A minibinder against a DUF4440 domain-containing protein

The target was the DUF4440 domain-containing protein of Mariprofundus erugo.

Target sequence: MRCFNRLVRLLAASLILASLLNSCGDHDKSDINTILDARDRAVSEHDILAYHELLAPGYQDRGETEAALVIRINKLFEQFDEITMTSDNRIIRLQDENHALCEQNYRLRVRADKSWREMYQREQISLTRTPAGWRISGGL

Starting binder sequence: MKNQVLLSRFYIRDDDGTTLVISKYQNDDGTPVVKMELLNDDDDDDDDDDEDDLYEFIRENKPFILYFLLRLTDDDDDDVDVLDDLLAS

This is the structural model for those sequences.
């Protein structure tokens, strides 16, 4: 059994090492995917605090500030008993080491009482690298 | 022939499967145009009551439409005016 445990440890170490040898671009796109998946979850769970944590300092989109965005999203959470947000067809373009654009389809399925509505749109989201990692900087 | 730049498009579907397509364009002179139409999945275009069905769908969903439509522009007053003018007819 000792040989098996060493083999598992060596395989785990090799997987970690291989991940480090993959370029920063692959890591950045993986991190951005994680941020965008967390947005889908925060909306679907009505979690305004988790939503707010995904925003970059100085978030702004066509005059809408971070505070105004949070108010708008919280209004959405209050209007509907059930919300499901999903996204697909995601294309991530790294513009430079600190800036990225994501183009994706998103879908909102919402319910108020017994009435369902579904909205979908193709969106463009901008992201900025911060000391805490990638964060959403516009397009919401 | 007409130079309209598509700024944004979104879709709203109700539980009956009726889908509204909302498209915002910018004309050559910079003015916005919002176009709204119901999708026809199964049959030929029929001129009869399509506009009445469209207006009813918009009226029933106006707050939801306004919420997402306002997301599409820096000038929220223009979008509200356009939607109100459409629904007043």
């Amino acid at each position: 059994m000792r040989c098996f445990n060493r083999l598992v440890r060596l395989l785990a170490a090799s997987l970690i090492l291989a991940s480090l040898l993959n370029s920063c671009g692959d890591h950045d796109k993986s991190d951005i995917n994680t941020i965008l998946d967390a947005r889908d979850r925060a909306v679907s769970e009505h979690d305004i605090l988790a939503y707010h944590e995904l925003l970059a300092p100085g978030y702004q989109d066509r005059g809408e500030t971070e505070a105004a965005l949070v108010i708008r999203i919280n209004k959405l959470f209050e209007q509907f008993d059930e919300i499901t947000m999903t996204s697909d067809n995601r294309i991530i373009r790294l513009q430079d080491e600190n800036h990225a654009l994501c183009e994706q389809n998103y879908r909102l399925r919402v319910r108020a009482d017994k009435s369902w509505r579904e909205m979908y749109q193709r969106e463009q989201i901008s992201l900025t690298r911060t000391p805490a990692g990638w964060r959403i900087s516009g397009g919401l | 022939m007409k130079n309209q730049v598509l700024l944004s498009r979104f879709y709203i579907r109700d539980d009956d499967g009726t889908t509204l397509v909302i498209s915002k364009y910018q004309n050559d002179d910079g003015t916005p145009v919002v176009k709204m139409e119901l999708l026809n999945d199964d049959d030929d275009d029929d001129d009869d009551d399509d506009e009445d069905d469209l207006y009813e769908f918009i009226r029933e969903n106006k707050p939801f439409i306004l919420y997402f439509l306002l997301r599409l522009t820096d000038d929220d007053d223009d979008d509200v005016d356009v939607l109100d003018d459409l629904l007043a007819s």

All structures and binding effects described here were predicted by computation, not measured in a laboratory.

Tyr11 to Leu, Thr19 to Gln and Arg71 to Glu on the binder lowered predicted binding against the reference, the best design so far, which was the starting sequence. The variant could not be placed reliably. Binder Tyr11, on the first strand, had paired its backbone with target Tyr120, which Thr19 on the second strand only grazed. Arg71, on the binder's first helix, had formed a salt bridge with target Glu123 and hydrogen bonds to Tyr106, Gln121, Gly139 and Leu140. Despite nearby target Arg39 and Arg72, this site may disfavor an acid.

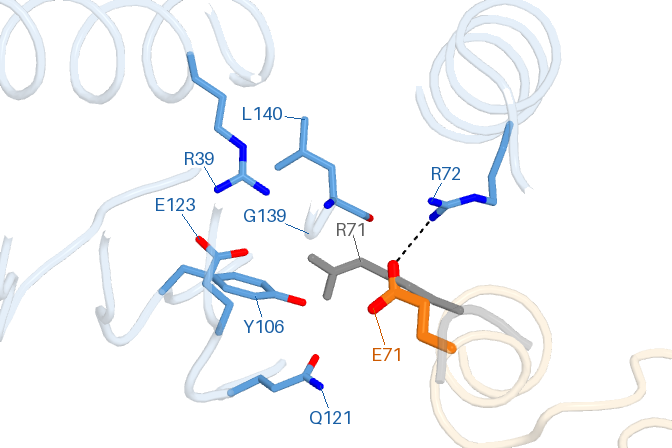
Binder Arg71 to Glu near target Tyr106, Gln121 and Glu123, with the old side chain gray, the new one orange and target residues blue. In every panel, a dashed line is a polar contact in that particular model; the description keeps to bonds found in a majority of the models.

For Asn61 to His, Phe68 to Leu, Arg71 to Glu and Leu72 to Tyr, all on that helix, computed affinity declined. No dependable complex emerged. Binder Asn61 had hydrogen-bonded to target Arg117, and binder Phe68 had rested against target Leu108 and Met119. The repeated charge reversal was a suspect, but was not isolated.

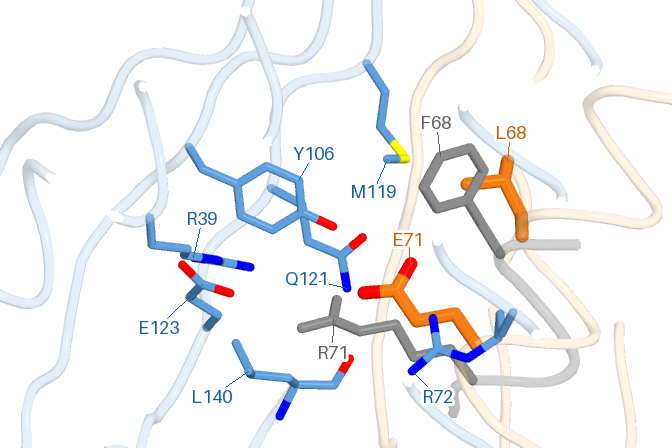
Binder Arg71 to Glu and Phe68 to Leu, with target Tyr106, Met119 and Glu123.

With Leu70 to Tyr, predicted binding held steady. The helix leucine had made no lasting contact, whereas the longer tyrosine reached target Glu64 and Arg72. Binder Arg71 lost its own contact with target Arg72, perhaps offsetting the gain. The edit was not kept.

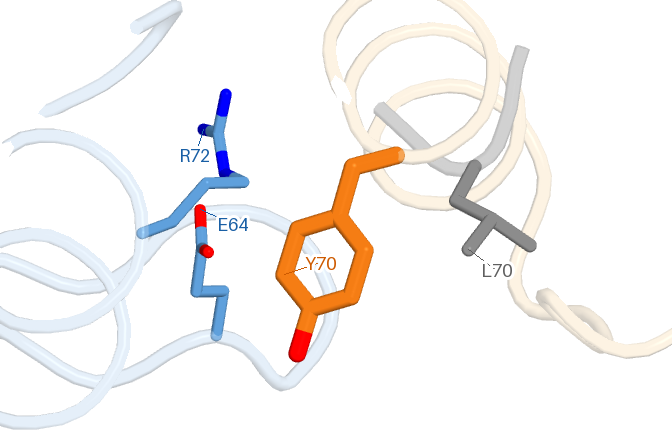
Binder Leu70 to Tyr, with target Glu64 and Arg72.

Arg13 to Glu on the binder's first strand reduced modelled binding and left its placement uncertain. The arginine had held target Glu118 through both backbone pairing and a salt bridge. A glutamate would probably repel that residue, a cost that nearby target Arg107 apparently could not repay.

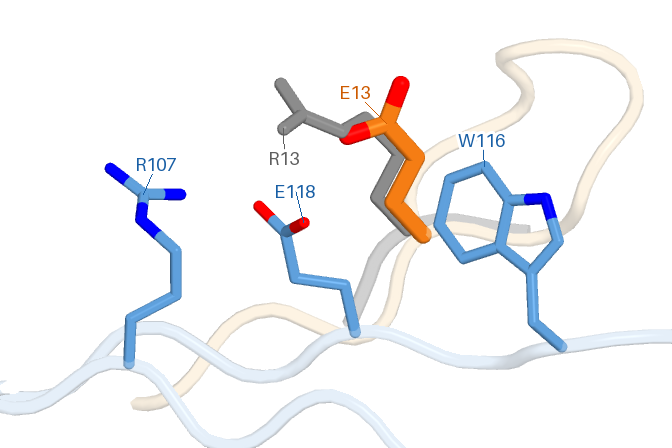
Binder Arg13 to Glu, with target Arg107, Trp116 and Glu118.

Expected affinity fell for Phe10 to Leu, Ile12 to Leu, Arg13 to Lys and Asp14 to Leu, and no trustworthy binding arrangement was found. Binder Phe10 and Ile12 had covered target Met119, while binder Asp14 lay against target Arg117. Reshaping the nonpolar cover or removing that acid could each have hurt.

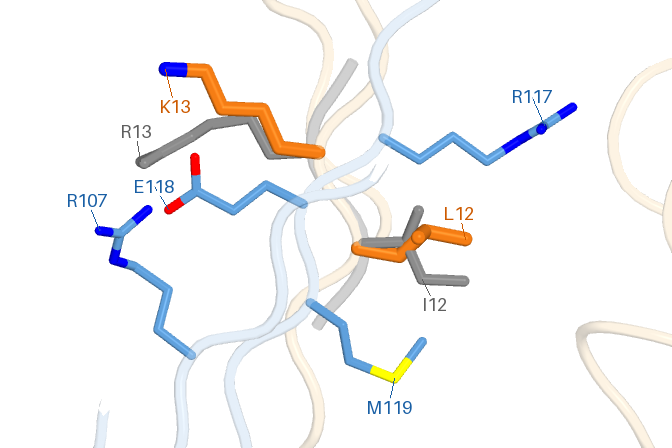
Binder Arg13 to Lys and Ile12 to Leu, with target Arg117, Glu118 and Met119.

With Asn61 to Asp, Phe64 to Met, Phe68 to Thr and Leu72 to Arg, predicted binding weakened and the complex was poorly defined. Binder Phe64 had sat among target Phe80, Val110, Arg117 and Met119. Removing both helix rings may have left this largely hydrophobic patch underfilled, while the new arginine could have met target Arg62 unfavorably.

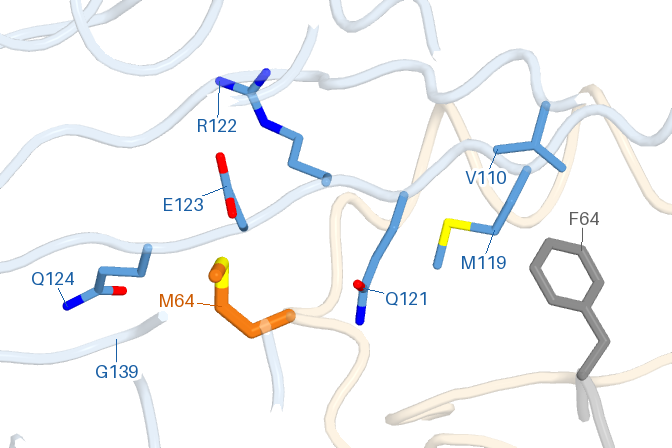
Binder Phe64 to Met, overlaid on the earlier design's pose, with target Val110, Met119 and Gln121.

Tyr11 to Ala on the binder raised predicted binding, and this variant became the reference. Alanine retained both the backbone hydrogen bond and close contact with target Tyr120, so the ring was dispensable. Binder Arg71 gained a salt bridge with target Asp61 and lost its hydrogen bond to Tyr106. A smaller side chain may have let the strands settle together more easily.

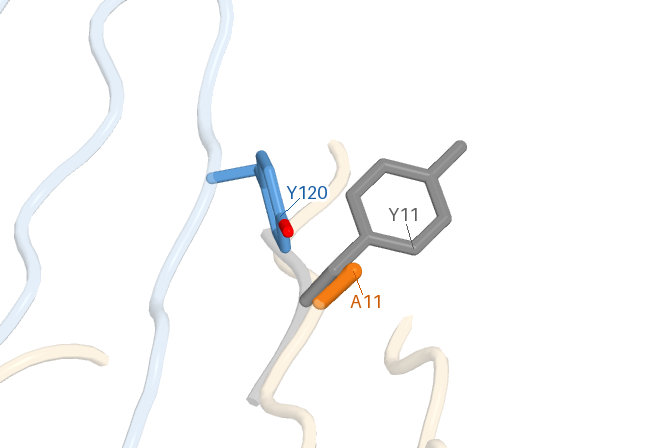
Binder Tyr11 to Ala, with target Tyr120.

For Arg9 to Gln, computed affinity showed no real departure from the reference, which stood. Either side chain at this binder strand position only brushed target Tyr120, Gln121 and Arg122, suggesting that its charge mattered little.

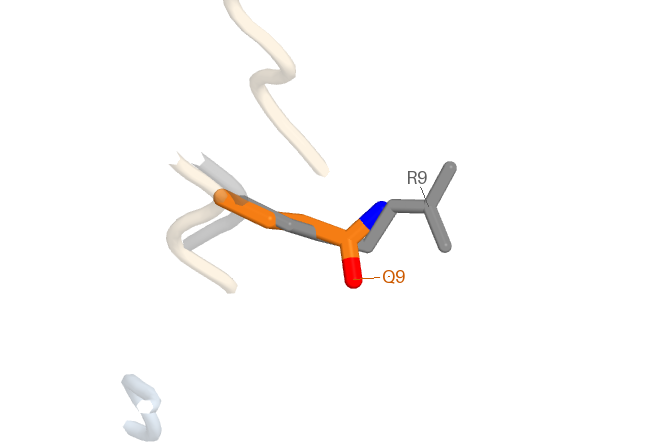
Binder Arg9 to Gln, with no target residue close enough to be drawn.

With Asp15 to Val, Asn61 to Tyr and Phe64 to Asp, modelled binding weakened. Binder loop residue Asp15 had touched target Trp116 and formed a salt bridge with Arg117. Valine did neither, and binder Tyr61 lacked the asparagine's hydrogen bond. Binder Asp64 made its own bridge to target Arg117 but abandoned the hydrophobic patch. The binder shifted, so that its Arg9 replaced Ala11 in pairing with target Tyr120. The new ion pair apparently could not compensate.

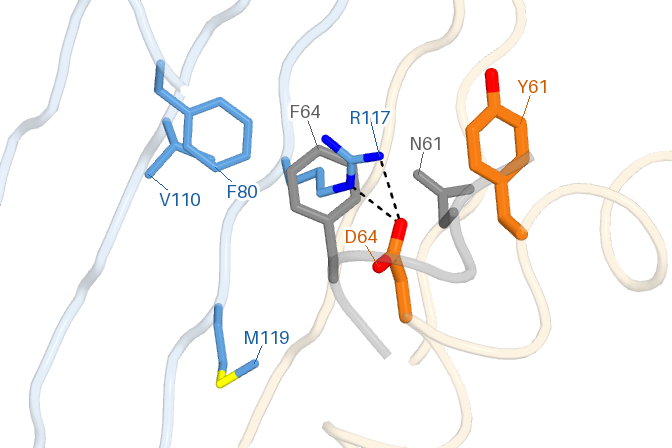
Binder Phe64 to Asp and Asn61 to Tyr, with target Phe80, Val110, Arg117 and Met119.

Asp15 to Ser, Glu60 to Asp and Asn61 to Leu on the binder lowered predicted binding, leaving no credible placement. All three original residues had been near target Arg117, though binder Glu60 only marginally. Serine lacks the charge for a salt bridge and leucine's side chain cannot accept a hydrogen bond, so that arginine was probably left short of partners.

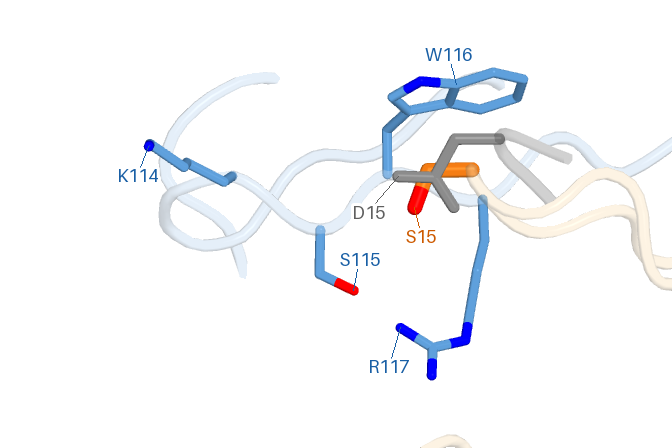
Binder Asp15 to Ser, with target Lys114, Ser115, Trp116 and Arg117.

Computed affinity declined sharply for Asp14 to Gln, Phe68 to Trp, Arg71 to Gln and Leu72 to Gln, and the binding mode was unresolved. Binder Arg71 had bridged to target Asp61 and hydrogen-bonded to the backbone of Gly139 and Leu140, whereas binder Phe68 and Leu72 had made only glancing contact. Loss of the positive charge, loss of the strand's acid and crowding by tryptophan were all plausible contributors.

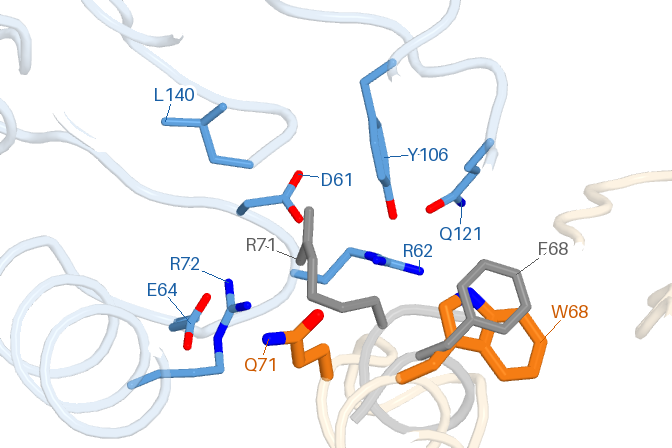
Binder Arg71 to Gln and Phe68 to Trp, overlaid on the earlier design's pose, with target Asp61, Tyr106, Gln121 and Leu140.

With Phe68 to Gly, Leu70 to Tyr and Leu72 to Ile, predicted binding improved, and all three edits entered the reference. Binder Tyr70 lay against target Arg72, while Gly68 and Ile72 scarcely met the target. Binder Phe64 extended its contacts to target Leu108 and Glu118, although binder Arg13 lost its salt bridge. Removing a poorly engaged ring may have let the helix seat better, but no edit could be credited alone.

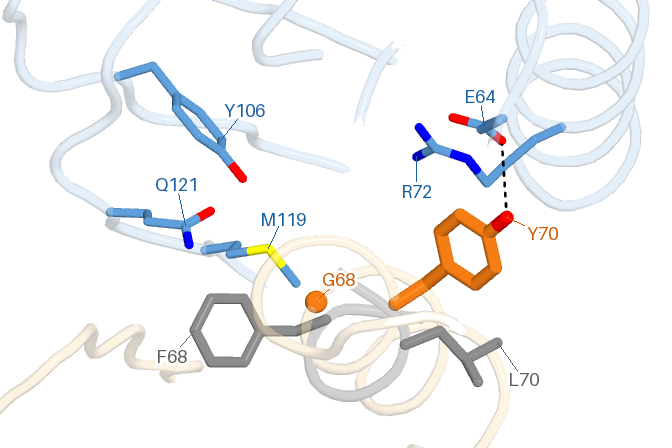
Binder Phe68 to Gly and Leu70 to Tyr, with target Arg72, Tyr106, Met119 and Gln121.

Ala11 to Ser, Tyr25 to Val and Arg71 to Lys on the binder reduced expected binding. Serine preserved the pairing with target Tyr120. Lysine kept the arginine's salt bridge, now to target Glu123, but not its hydrogen bonds to Tyr106 and Gln121. Position 25, on the binder's second strand, had no persistent target contact before or after, so any effect there was presumably indirect.

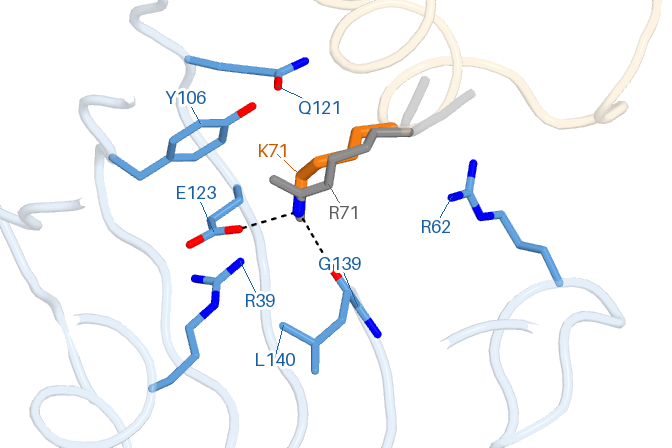
Binder Arg71 to Lys, with target Tyr106, Gln121, Glu123 and Gly139.

For Ile12 to Pro, Arg13 to Gln, Glu60 to Met and Phe64 to Leu, computed affinity dropped steeply. Proline withdrew from target Met119, and neighboring binder Ala11 lost its backbone bond to target Tyr120. Binder Gln13 still paired with target Glu118, but binder Leu64 no longer reached target Phe80 or Leu108. Proline suits a paired strand poorly and was a likely, though unisolated, cause.

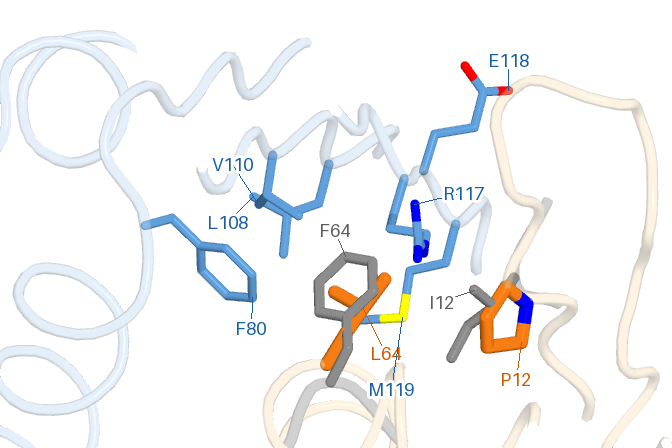
Binder Phe64 to Leu and Ile12 to Pro, with target Phe80, Val110, Glu118 and Met119.

With Arg71 to Lys alone, predicted binding held steady, and the reference kept its arginine. Lysine again retained the bonds to target Glu123 and Gly139 while giving up those to Tyr106 and Gln121. The backbone of binder Gly68 bonded to target Gln121 instead. Positive charge thus seemed more important than arginine's wider hydrogen bonding, and lysine alone did not explain the earlier decline.

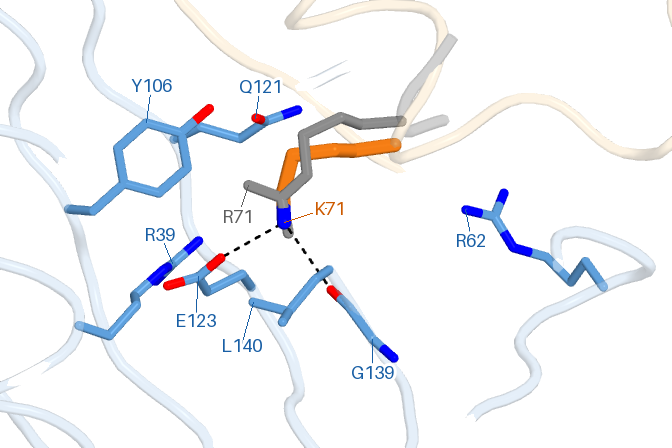
Binder Arg71 to Lys, with target Arg39, Tyr106, Gln121 and Glu123.

Arg9 to His, Ile12 to Ala, Phe64 to Met and Asp75 to Ala on the binder greatly lowered modelled binding. Binder positions 9 and 75, the latter in a loop, remained peripheral. Alanine at binder position 12 hardly reached target Met119, and methionine lost the phenylalanine's contacts with target Leu108, Val110 and Glu118. Thinning the hydrophobic cover from both strand and helix probably mattered most.

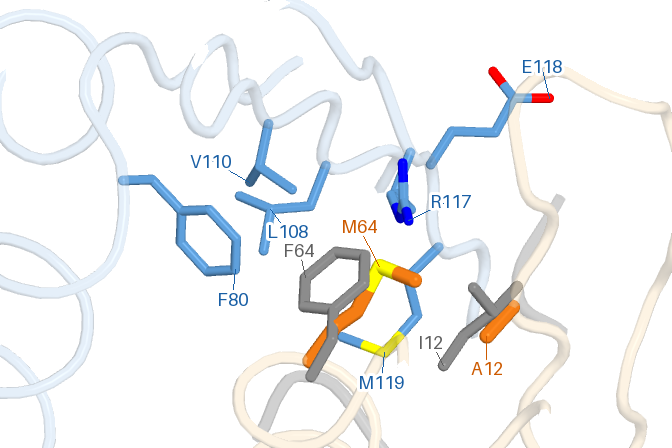
Binder Phe64 to Met and Ile12 to Ala, with target Phe80, Leu108, Val110 and Met119.

Computed affinity rose for Ala11 to Ser, Ile12 to Val, Phe64 to Leu and Arg71 to Lys, giving a new reference. Binder Ser11 kept the strand pairing, and Val12 still covered target Met119. Binder Leu64 contacted target Phe80, Val110, Arg117 and Met119, while binder Lys71 held target Glu123. Binder Arg13 regained its salt bridge, and binder Tyr67 reached target Tyr106. Three of these edits had appeared in weaker variants, so the benefit seemed to depend on the combination, perhaps a better fit of slightly smaller hydrophobic residues.

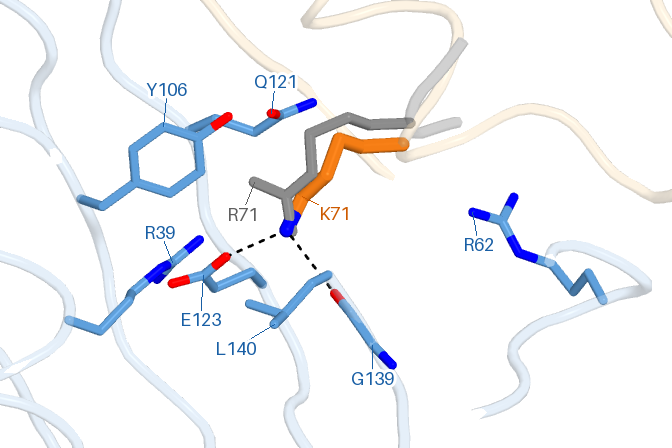
Binder Arg71 to Lys, with target Tyr106, Glu123, Gly139 and Leu140.

With Arg9 to Gln, Arg13 to Lys and Asp46 to Val, predicted binding was essentially unchanged, and the edits were not kept. Binder Gln9 remained marginal, and loop position 46 made no stable target contact. Binder Lys13 kept the backbone pairing with target Glu118 but lost the salt bridge, along with the proximity to like-charged target Arg107. That bridge appeared dispensable.

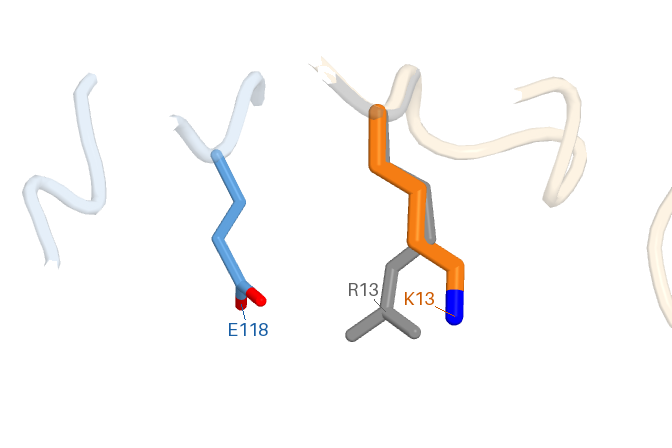
Binder Arg13 to Lys, with target Glu118.

Leu64 to Trp, Tyr67 to Met and Gly68 to Glu on the binder cut predicted binding severely. Binder Tyr67 had spanned target Ile73, Leu76, Tyr106, Leu108 and Met119, whereas methionine leaned only on target Arg72. Tryptophan lost target Val110, and glutamate bonded to target Tyr106 in place of the glycine's backbone bond to Gln121. Binder Tyr70 also lost target Glu64 and Arg72. Added bulk and the missing tyrosine ring probably unseated the helix together.

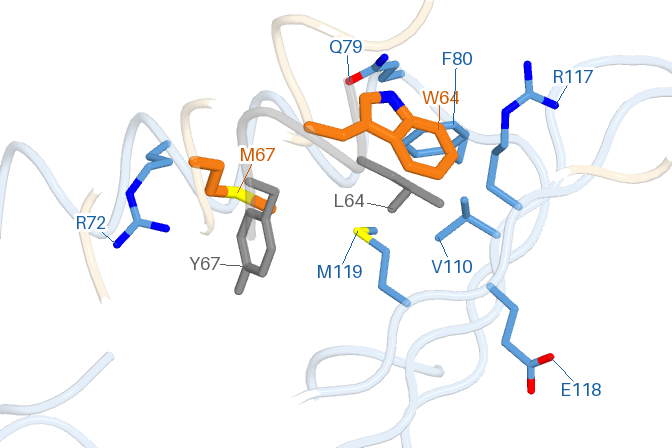
Binder Leu64 to Trp and Tyr67 to Met, with target Arg72, Phe80, Val110 and Met119.

The best design overall carried Ser11, Val12, Leu64, Gly68, Tyr70, Lys71 and Ile72. It was predicted to bind far better than the start, through a confidently modelled interface.

Final binder sequence: MKNQVLLSRFSVRDDDGTTLVISKYQNDDGTPVVKMELLNDDDDDDDDDDEDDLYEFIRENKPLILYGLYKITDDDDDDVDVLDDLLAS

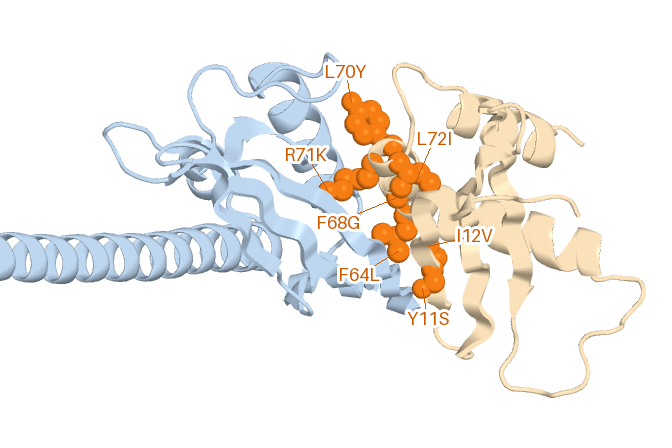
The final complex, with the target pale blue, the binder pale orange and side chains that differ from the start as orange spheres.

The predictions favored a binder that paired its backbone at positions 11, 13 and 15 with target Tyr120, Glu118 and Trp116. A small side chain suited binder position 11, and Phe10 with a branched hydrophobic residue at 12 covered target Met119. Binder Asp14 and Asn61 supplied polar partners for target Arg117.

On the binder's helix, the predictions favored leucine or phenylalanine at 64 against target Phe80 and Val110, and tyrosine at 67 across target Leu76, Tyr106 and Leu108. They also favored glycine at 68 together with Tyr70, which lay beside target Glu64 and Arg72, and lysine or arginine at 71 facing target Glu123.

The clearest thing to avoid was an acid at binder position 13. Predicted binding also fell, though only in combined edits, with proline or alanine at 12, aspartate, methionine or tryptophan at 64, loss of the ring at 67, loss of positive charge at 71, or removal of the polar partners of target Arg117.